# Engineering a nanobody against a LysR family regulator

The target was a LysR family transcriptional regulator from Bacillaceae, possibly a single domain of the full protein.

Target sequence: MNFDQMEHIVTVANEKSITKAADKLYISTSGLSQSITQLEMELGIKIFNRSKKNITPTFEGEIVISTASTILKNINEMNNKLSYYKNDNELHLKIYIAPTFFYPLQEFMVKFHLEKKKSNF

Starting nanobody (VHH) sequence: QVQLAETGGGLVQPGGARTLSCAASESILVMDKLGWYRQAPGKPRELVAEIERDGTTEYGDSLKGRFTISRDNAANTVNLQMNNLAPEDTALYYCNAEYATLADDLEYWGQGTQVTVSS

Predicted complex (target, then binder):
């Protein structure tokens, strides 16, 4: 199971429509259907019921969708934390560069900036 | 793409028994229908047996009682037990699977296995 498949099943569950989910995902209905088919065959279960006009999860499908939703949420939280860390570093560097950039400390500030980048990785 | 491979064919004496097996490249448990069809020379392909996902079975006319379809989850196979074979059971036997997607239906066929009942 990959992250695209997780996004696909979560979006179909939220929209309750393969057509609306495909529109939100910017892919074809057939492409979305194929993605979900591949995942269902891999897991050996049906994620969604077939016999209803509105798409609903199966019992096994709710387990997979709930797990996928939690994984995607955790990835988003990680990206938000990393973005906050990067913004804090950028703000710190802007303070040092802006007031001293024009005259004799310019080389000193560039050297400091390079050292900080090395230590963060 | 599901691939189906039939085994268990061959020559059988009248009154004999034989089990055909169909191995699938994907889980058989998700298939909406699994089945066996046969085609004798000069005749149209006909249903032998099918099993739905819920376990409901259907058999071709006059085959019920002699033929039994089943699934083997451990082997990922669909099996056809054939009893009391007669020369009229001589045919090429095909495995079939159907899968309902959220958009359309897919159908898969095996290459077939020959069963020949001596006269």
């Amino acid at each position: 199971m990959n992250f695209d498949q997780m996004e696909h099943i979560v979006t179909v569950a939220n929209e309750k429509s393969i057509t609306k989910a495909a529109d939100k995902l910017y892919i074809s209905t057939s492409g979305l259907s194929q993605s979900i088919t591949q995942l269902e065959m891999e897991l050996g279960i049906k994620i969604f019921n077939r016999s209803k006009k509105n798409i609903t999860p199966t019992f096994e499908g709710e387990i997979v969708i709930s797990t996928a939703s939690t994984i995607l949420k955790n990835i988003n939280e990680m990206n938000n934390k990393l973005s906050y860390y990067k913004n804090d570093n950028e703000l710190h560097l802007k303070i040092y560069i802006a007031p001293t950039f024009f005259y004799p400390l310019q080389e000193f500030m560039v050297k400091f900036h390079l050292e900080k980048k090395k230590s963060n990785f | 793409q599901v691939q189906l491979a039939e085994t268990g064919g061959g020559l059988v004496q009248p009154g004999g028994a034989r089990t055909l097996s169909c191995a699938a490249s994907e889980s058989i448990l998700v298939m909406d229908k699994l089945g066996w069809y046969r085609q004798a020379p000069g005749k149209p392909r006909e249903l032998v047996a099918e099993i739905e996902r819920d376990g409901t079975t259907e058999y071709g006319d006059s085959l019920k009682g002699r033929f039994t379809i089943s699934r083997d989850n451990a082997a990922n196979t669909v099996n056809l037990q054939m009893n009391n074979l007669a020369p009229e059971d001589t045919a090429l036997y095909y495995c079939n699977a159907e899968y309902a997607t959220l958009a359309d239906d897919l159908e898969y066929w095996g290459q077939g296995t020959q069963v020949t009942v001596s006269s």

The site on the target combined helical residues, including I18, S33, T37, E40 and M41, with a loop at G44, I45 and K46 and strand residues such as F48, R50 and I55. Numbering is sequential along each chain and follows no antibody scheme.

All structures and binding effects described here were computed, and none was measured. Each mutant was made from the best design so far, called the incumbent, and compared with it.

## Mutant 1: S27->I and V30->W

S27->I with V30->W, both in CDR1, was a predicted loss for binding. Valine had rested against target M41, G44 and I45; tryptophan reached only G44, hydrogen bonding to its backbone. Serine had grazed the target, whereas isoleucine made no lasting contact. Other contacts with target M41 and K46 also disappeared, suggesting that the added bulk fitted poorly. The starting design remained the incumbent.

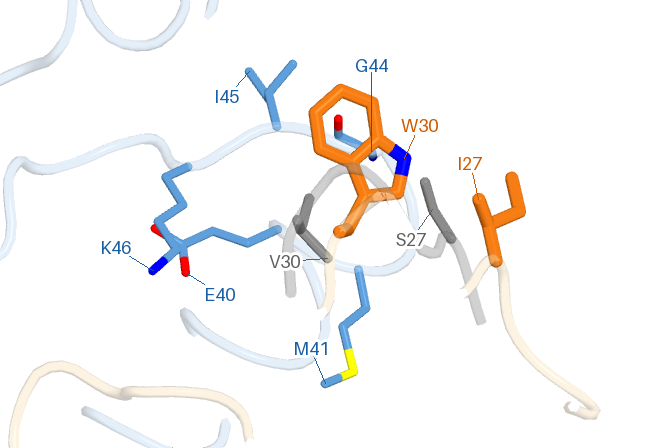
V30->W and S27->I near target M41, G44 and I45, with old side chains gray, new ones orange and target residues blue. The close-ups each come from a single predicted structure, whose polar contacts are dashed; the text counts only contacts that most of the models share.

## Mutant 2: V30->Y, T101->Y and A103->N

With V30->Y in CDR1 and T101->Y and A103->N in CDR3, the nanobody was predicted to bind far worse. Binder T101 and the backbone of A103 had both hydrogen bonded to target S33. Larger side chains may have crowded that helix, but no reliable pose emerged to show it. The mutant was discarded.

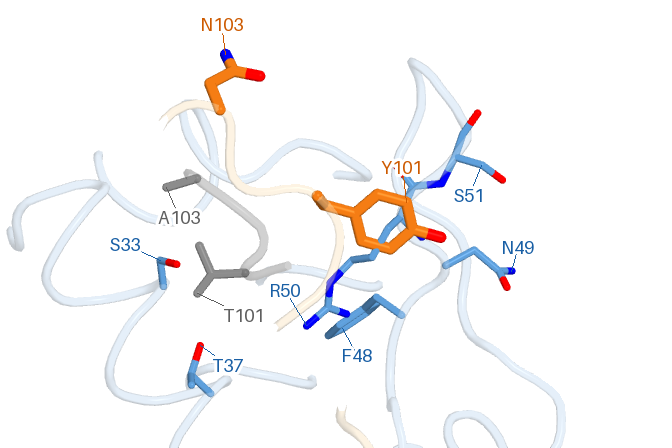
T101->Y and A103->N overlaid on the incumbent's pose, near target S33, T37 and R50.

## Mutant 3: V30->Y and M31->V

Relative to the incumbent, the CDR1 pair V30->Y and M31->V sharply lowered predicted affinity and was dropped. Binder M31 had only brushed target M41, while V30 packed against it and the adjoining loop. An oversized ring at position 30 was thus a plausible cause, although the mutant could not be placed with confidence.

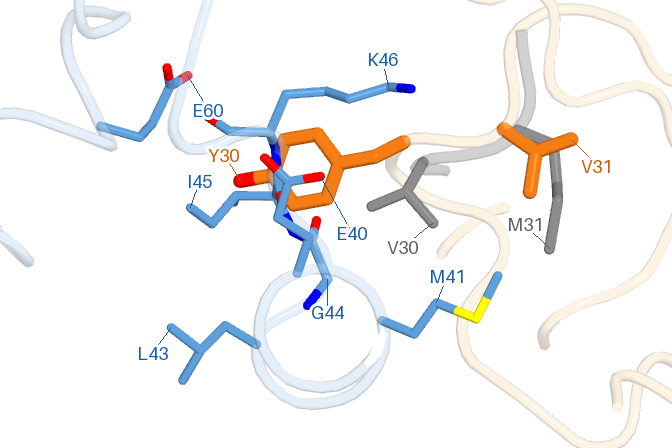
V30->Y and M31->V overlaid on the incumbent's pose, near target M41, G44 and I45.

## Mutant 4: D32->E and L102->Y

D32->E in CDR1 with L102->Y in CDR3 was a loss for modelled binding. Glutamate preserved the salt bridge to target K46. Tyrosine kept leucine's packing against target I18, I36 and F48 and added hydrogen bonds, including one to E40. However, binder Y99 and A100 lost their bonds to target R50, and T101 its bond to target S33. These losses may have outweighed the gains, even with a new salt bridge from binder D105 to target R50. The incumbent stood.

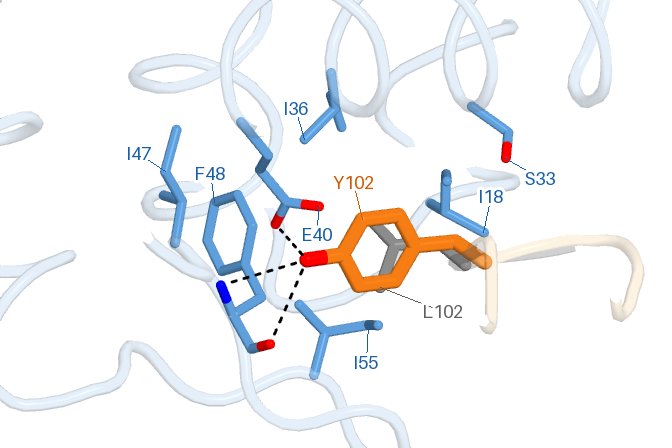
L102->Y among target I18, I36, E40, F48 and I55.

## Mutant 5: V30->L and A100->L

With V30->L in CDR1 and A100->L in CDR3, the nanobody was predicted to bind better. The longer side chain at position 30 kept valine's contacts and also reached target E40. Binder L100 retained a backbone hydrogen bond to target K46, while the backbone bond to target R50 passed to binder T101. Binder S27 engaged target G44, although some packing on target M41 was lost. Neither replacement could be credited alone, and both entered the new incumbent.

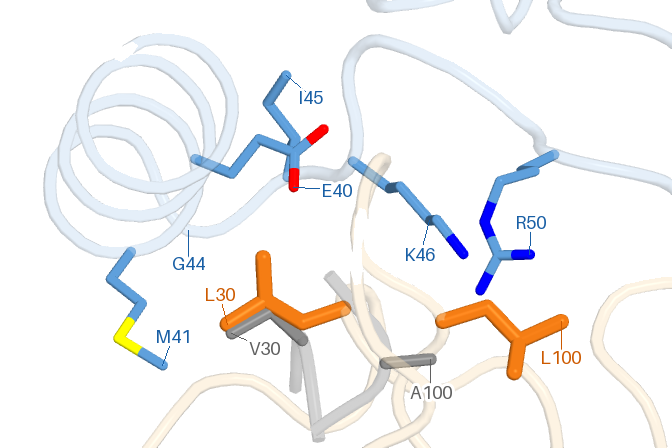
V30->L and A100->L beside target E40, M41, K46 and R50.

## Mutant 6: E26->S and A103->V

Against the new incumbent, E26->S in CDR1 and A103->V in CDR3 kept predicted affinity near baseline. Position 26 only skimmed target M41 in either form. Valine traded alanine's backbone hydrogen bond to target S33 for packing on I18 and S33. Elsewhere, binder R53 gained a salt bridge to target E60, while binder T101 and L102 lost some packing. The changes apparently balanced, and the pair was not adopted.

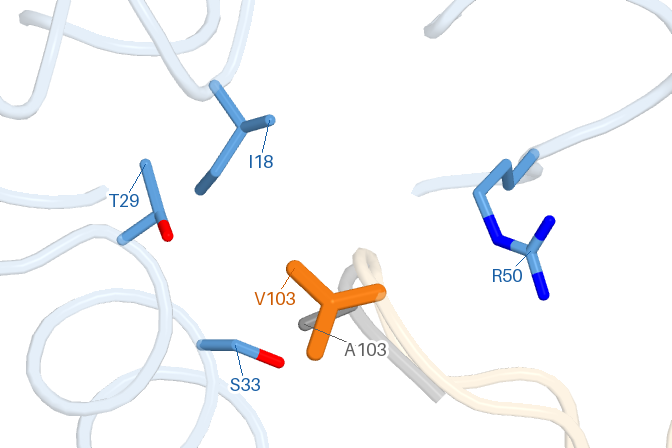
A103->V beside target I18, T29, S33 and R50.

## Mutant 7: S27->N, L100->I and L102->K

S27->N in CDR1 with L100->I and L102->K in CDR3 was a large predicted loss, with no dependable pose. Binder S27 and L100 had hydrogen bonded to the target loop, and L102 had nestled among target I18, I36, F48 and I55. Burying lysine's charge in that hydrophobic patch was probably costly, though the other replacements may have contributed. None was kept.

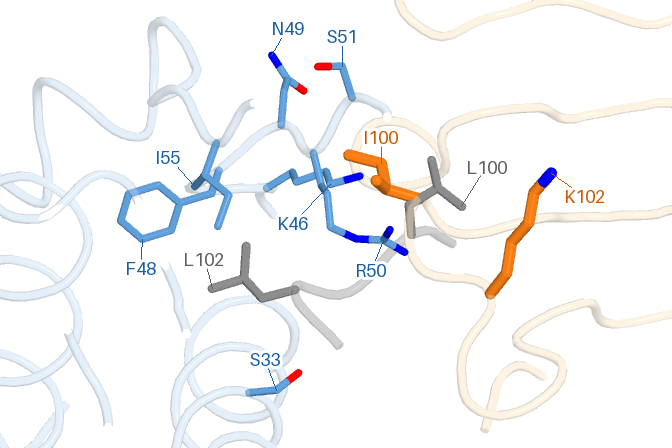
L102->K and L100->I overlaid on the incumbent's pose, near target K46, F48, R50 and I55.

## Mutant 8: D32->Y and Y108->V

After D32->Y in CDR1 and Y108->V in CDR3, the nanobody was expected to bind far worse, so the incumbent stayed. Aspartate had formed a salt bridge with target K46, which neutral tyrosine cannot do, whereas binder Y108 had scarcely met target M41. The missing charge was a reasonable suspect, but the mutant's pose was uncertain.

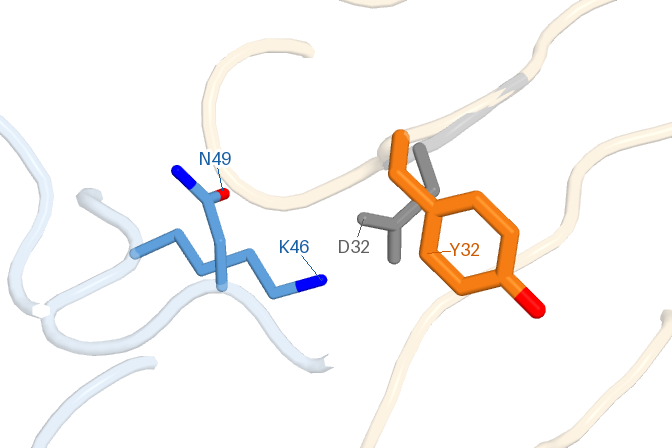
D32->Y overlaid on the incumbent's pose, near target K46 and N49.

## Mutant 9: Y99->M and L102->Q

Compared with the incumbent, Y99->M and L102->Q in CDR3 greatly lowered computed affinity and were rejected. The nanobody adopted a different pose. Position 99 left target T37, E40 and M41 for S30 and Q34, while position 102 moved from the hydrophobic patch toward target S17, K53 and N54. Removing an aromatic ring and a nonpolar side chain together probably unanchored CDR3.

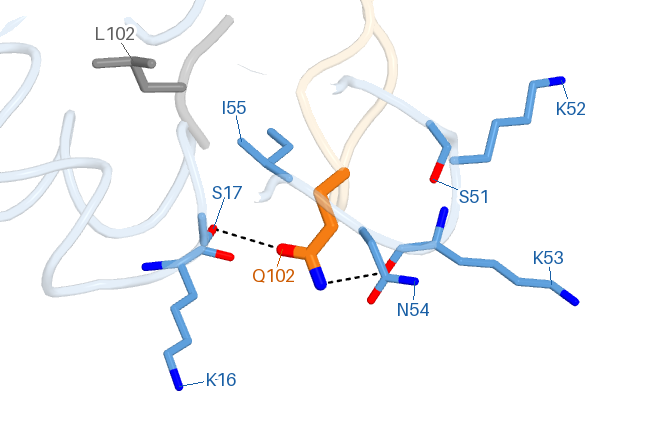
L102->Q near target S17, K53, N54 and I55, with the incumbent overlaid on the mutant's pose.

## Mutant 10: E26->S, L30->V and A103->V

Combining E26->S, L30->V and A103->V was a predicted gain for binding, and this mutant became the incumbent. Binder S26 remained peripheral, V30 gave up leucine's contact with target E40, and V103 packed on target S33 in place of a backbone bond. Binder R53 gained a salt bridge to target E60, and Y99 a hydrogen bond to target T37. Only position 30 distinguished this design from mutant 6, so valine appeared preferable to leucine in this background.

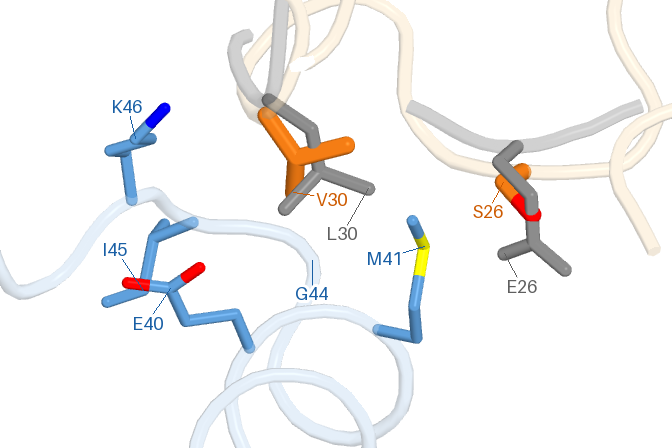
L30->V and E26->S beside target E40, M41, G44 and I45.

## Mutant 11: M31->F and E98->L

With M31->F in CDR1 and E98->L in CDR3, the nanobody ended up binding better in the prediction. Neither position held a steady contact with the target before or after, so the contacts did not explain the gain. An effect on the nanobody's own loop conformations was one possibility. Both replacements were carried forward.

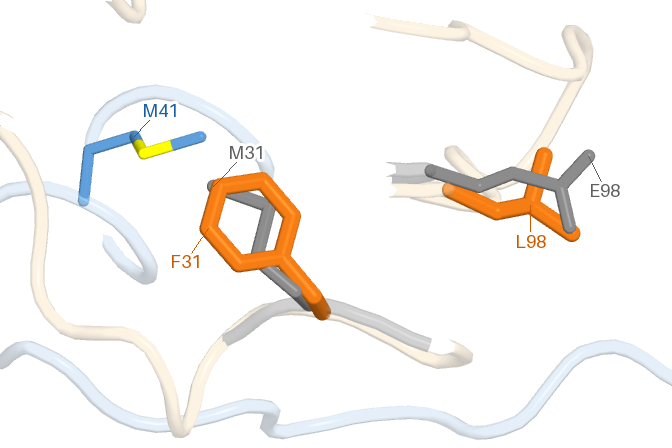
M31->F and E98->L, shown with target M41.

## Mutant 12: R53->L and Y99->Q

From that baseline, R53->L in CDR2 and Y99->Q in CDR3 steeply lowered predicted affinity. Leucine lost arginine's salt bridge to target E60 and most of its contact with K46. Glutamine merely grazed target T37, where tyrosine had hydrogen bonded to T37 and E40 and packed against M41 and K46. The pose shifted, and binder S27 and V30 lost hold of target G44. Neither replacement was retained.

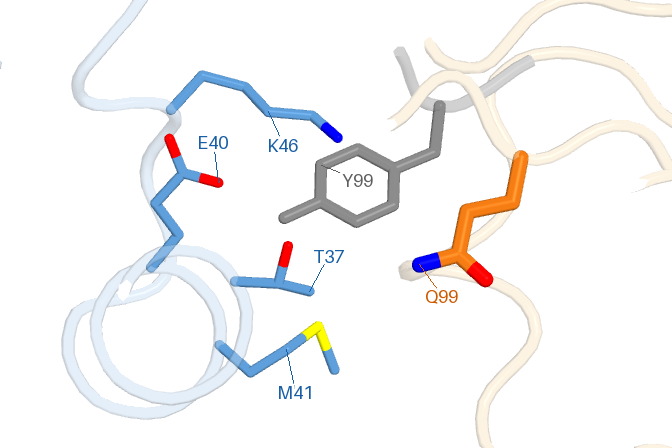
Y99->Q beside target T37, E40, M41 and K46.

## Mutant 13: S26->G, L29->M and Y99->E

S26->G and L29->M in CDR1 with Y99->E in CDR3 amounted to a large loss for computed binding and were set aside. Both CDR1 residues had lain at the interface's fringe. Glutamate at position 99 removed the ring and would have brought a negative charge near target E40. Repulsion was plausible, but no trustworthy pose was available to check it.

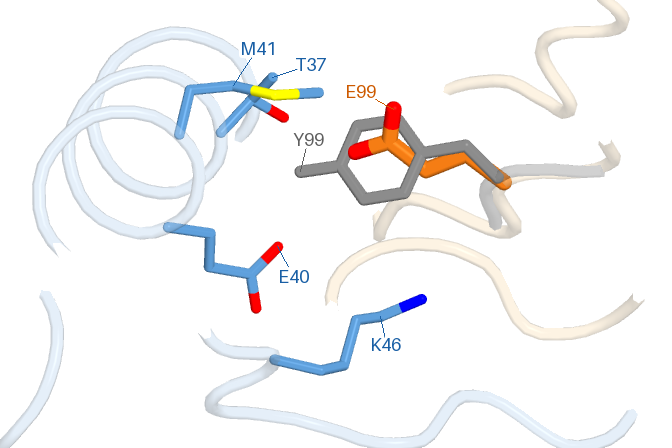
Y99->E overlaid on the incumbent's pose, near target T37, E40, M41 and K46.

## Mutant 14: R53->G and D104->P

With R53->G in CDR2 and D104->P in CDR3, the nanobody was predicted to bind far worse and could not be positioned reliably. Glycine removed the side chain that had reached target K46 and E60. Binder D104 had made a backbone hydrogen bond to target R50, which proline, being rigid and lacking an amide hydrogen, might have disrupted. The incumbent was unchanged.

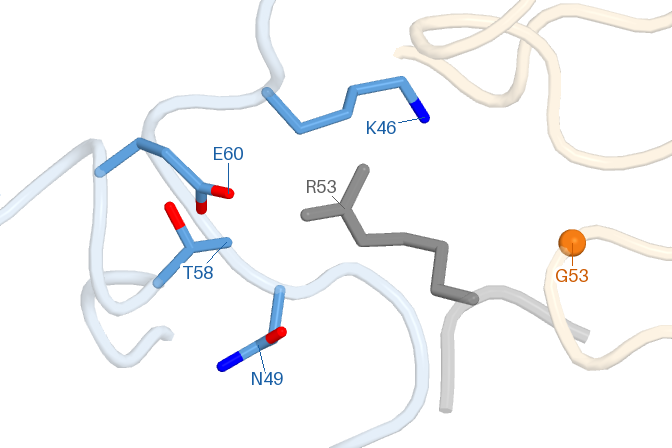
R53->G near target K46, N49, T58 and E60.

## Mutant 15: D32->N and Y99->F

Relative to the incumbent, D32->N in CDR1 and Y99->F in CDR3 lowered modelled affinity and were not kept. Asparagine still touched target K46 but formed no salt bridge. Phenylalanine retained tyrosine's packing but, lacking the hydroxyl, lost the hydrogen bonds to target T37 and E40. Because shape was largely conserved, the result pointed to these polar interactions, without separating their contributions.

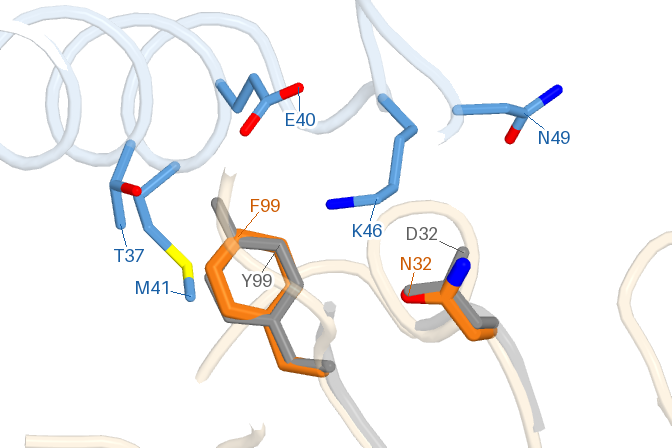
Y99->F and D32->N beside target T37, E40, M41 and K46.

## Mutant 16: L29->N and T101->Y

L29->N in CDR1 with T101->Y in CDR3 was a large predicted loss for binding and was discarded. Binder L29 had only brushed target G44 and K46, whereas T101 had hydrogen bonded to target S33 and, through its backbone, R50. As in mutant 2, tyrosine may have been too large here, but the pose was unresolved and the replacement was never tested alone.

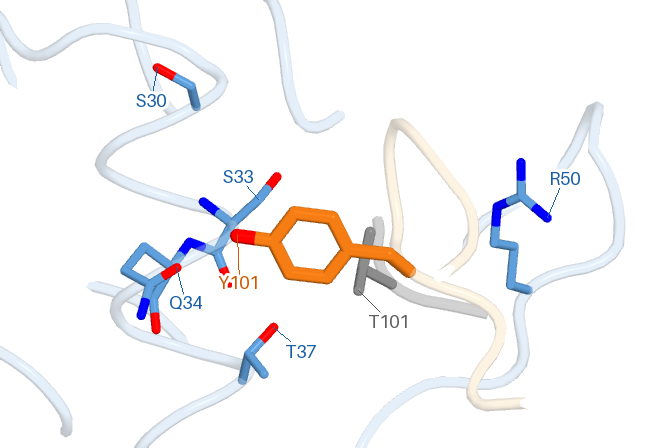
T101->Y near target S33, Q34, T37 and R50.

## The final design

The best design overall was mutant 11, which differed from the start by E26->S, M31->F, E98->L, A100->L and A103->V. It was predicted to bind far better than the starting nanobody, with a confidently modelled interface.

Final sequence: QVQLAETGGGLVQPGGARTLSCAASSSILVFDKLGWYRQAPGKPRELVAEIERDGTTEYGDSLKGRFTISRDNAANTVNLQMNNLAPEDTALYYCNALYLTLVDDLEYWGQGTQVTVSS

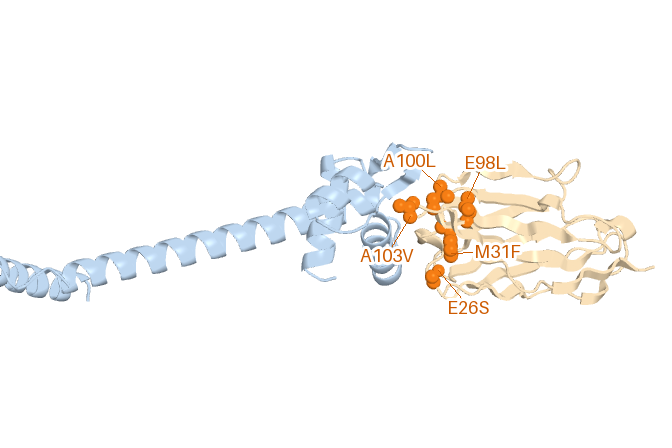
The whole final complex, with the target pale blue, the binder pale orange and side chains that differ from the start as orange spheres.

## What this target wants from a binder

The predictions favored an interface carried mainly by CDR3. Binder position 99 suited tyrosine, whose ring packed on target T37, M41 and K46 and whose hydroxyl could bond to T37 and E40. Position 102 suited leucine, set against hydrophobic target V12, I18, F48 and I55. Compact binder residues T101 and V103 met target S33, while the CDR3 backbone and binder D105 held target R50.

Around this core, the models favored complementary charges, with binder D32 facing target K46 and binder R53 facing target E60, and modest side chains, binder S27 and V30, beside target G44. Hydrophobic binder residues F31 and L98 were favored as a pair despite lacking steady target contacts.

The predictions argued against aromatic rings at binder positions 30 and 101, polar or charged side chains at 102, proline at 104, and removal of Y99 or the charges at 32 and 53. Since every mutant combined replacements, these single-position preferences remained inferences.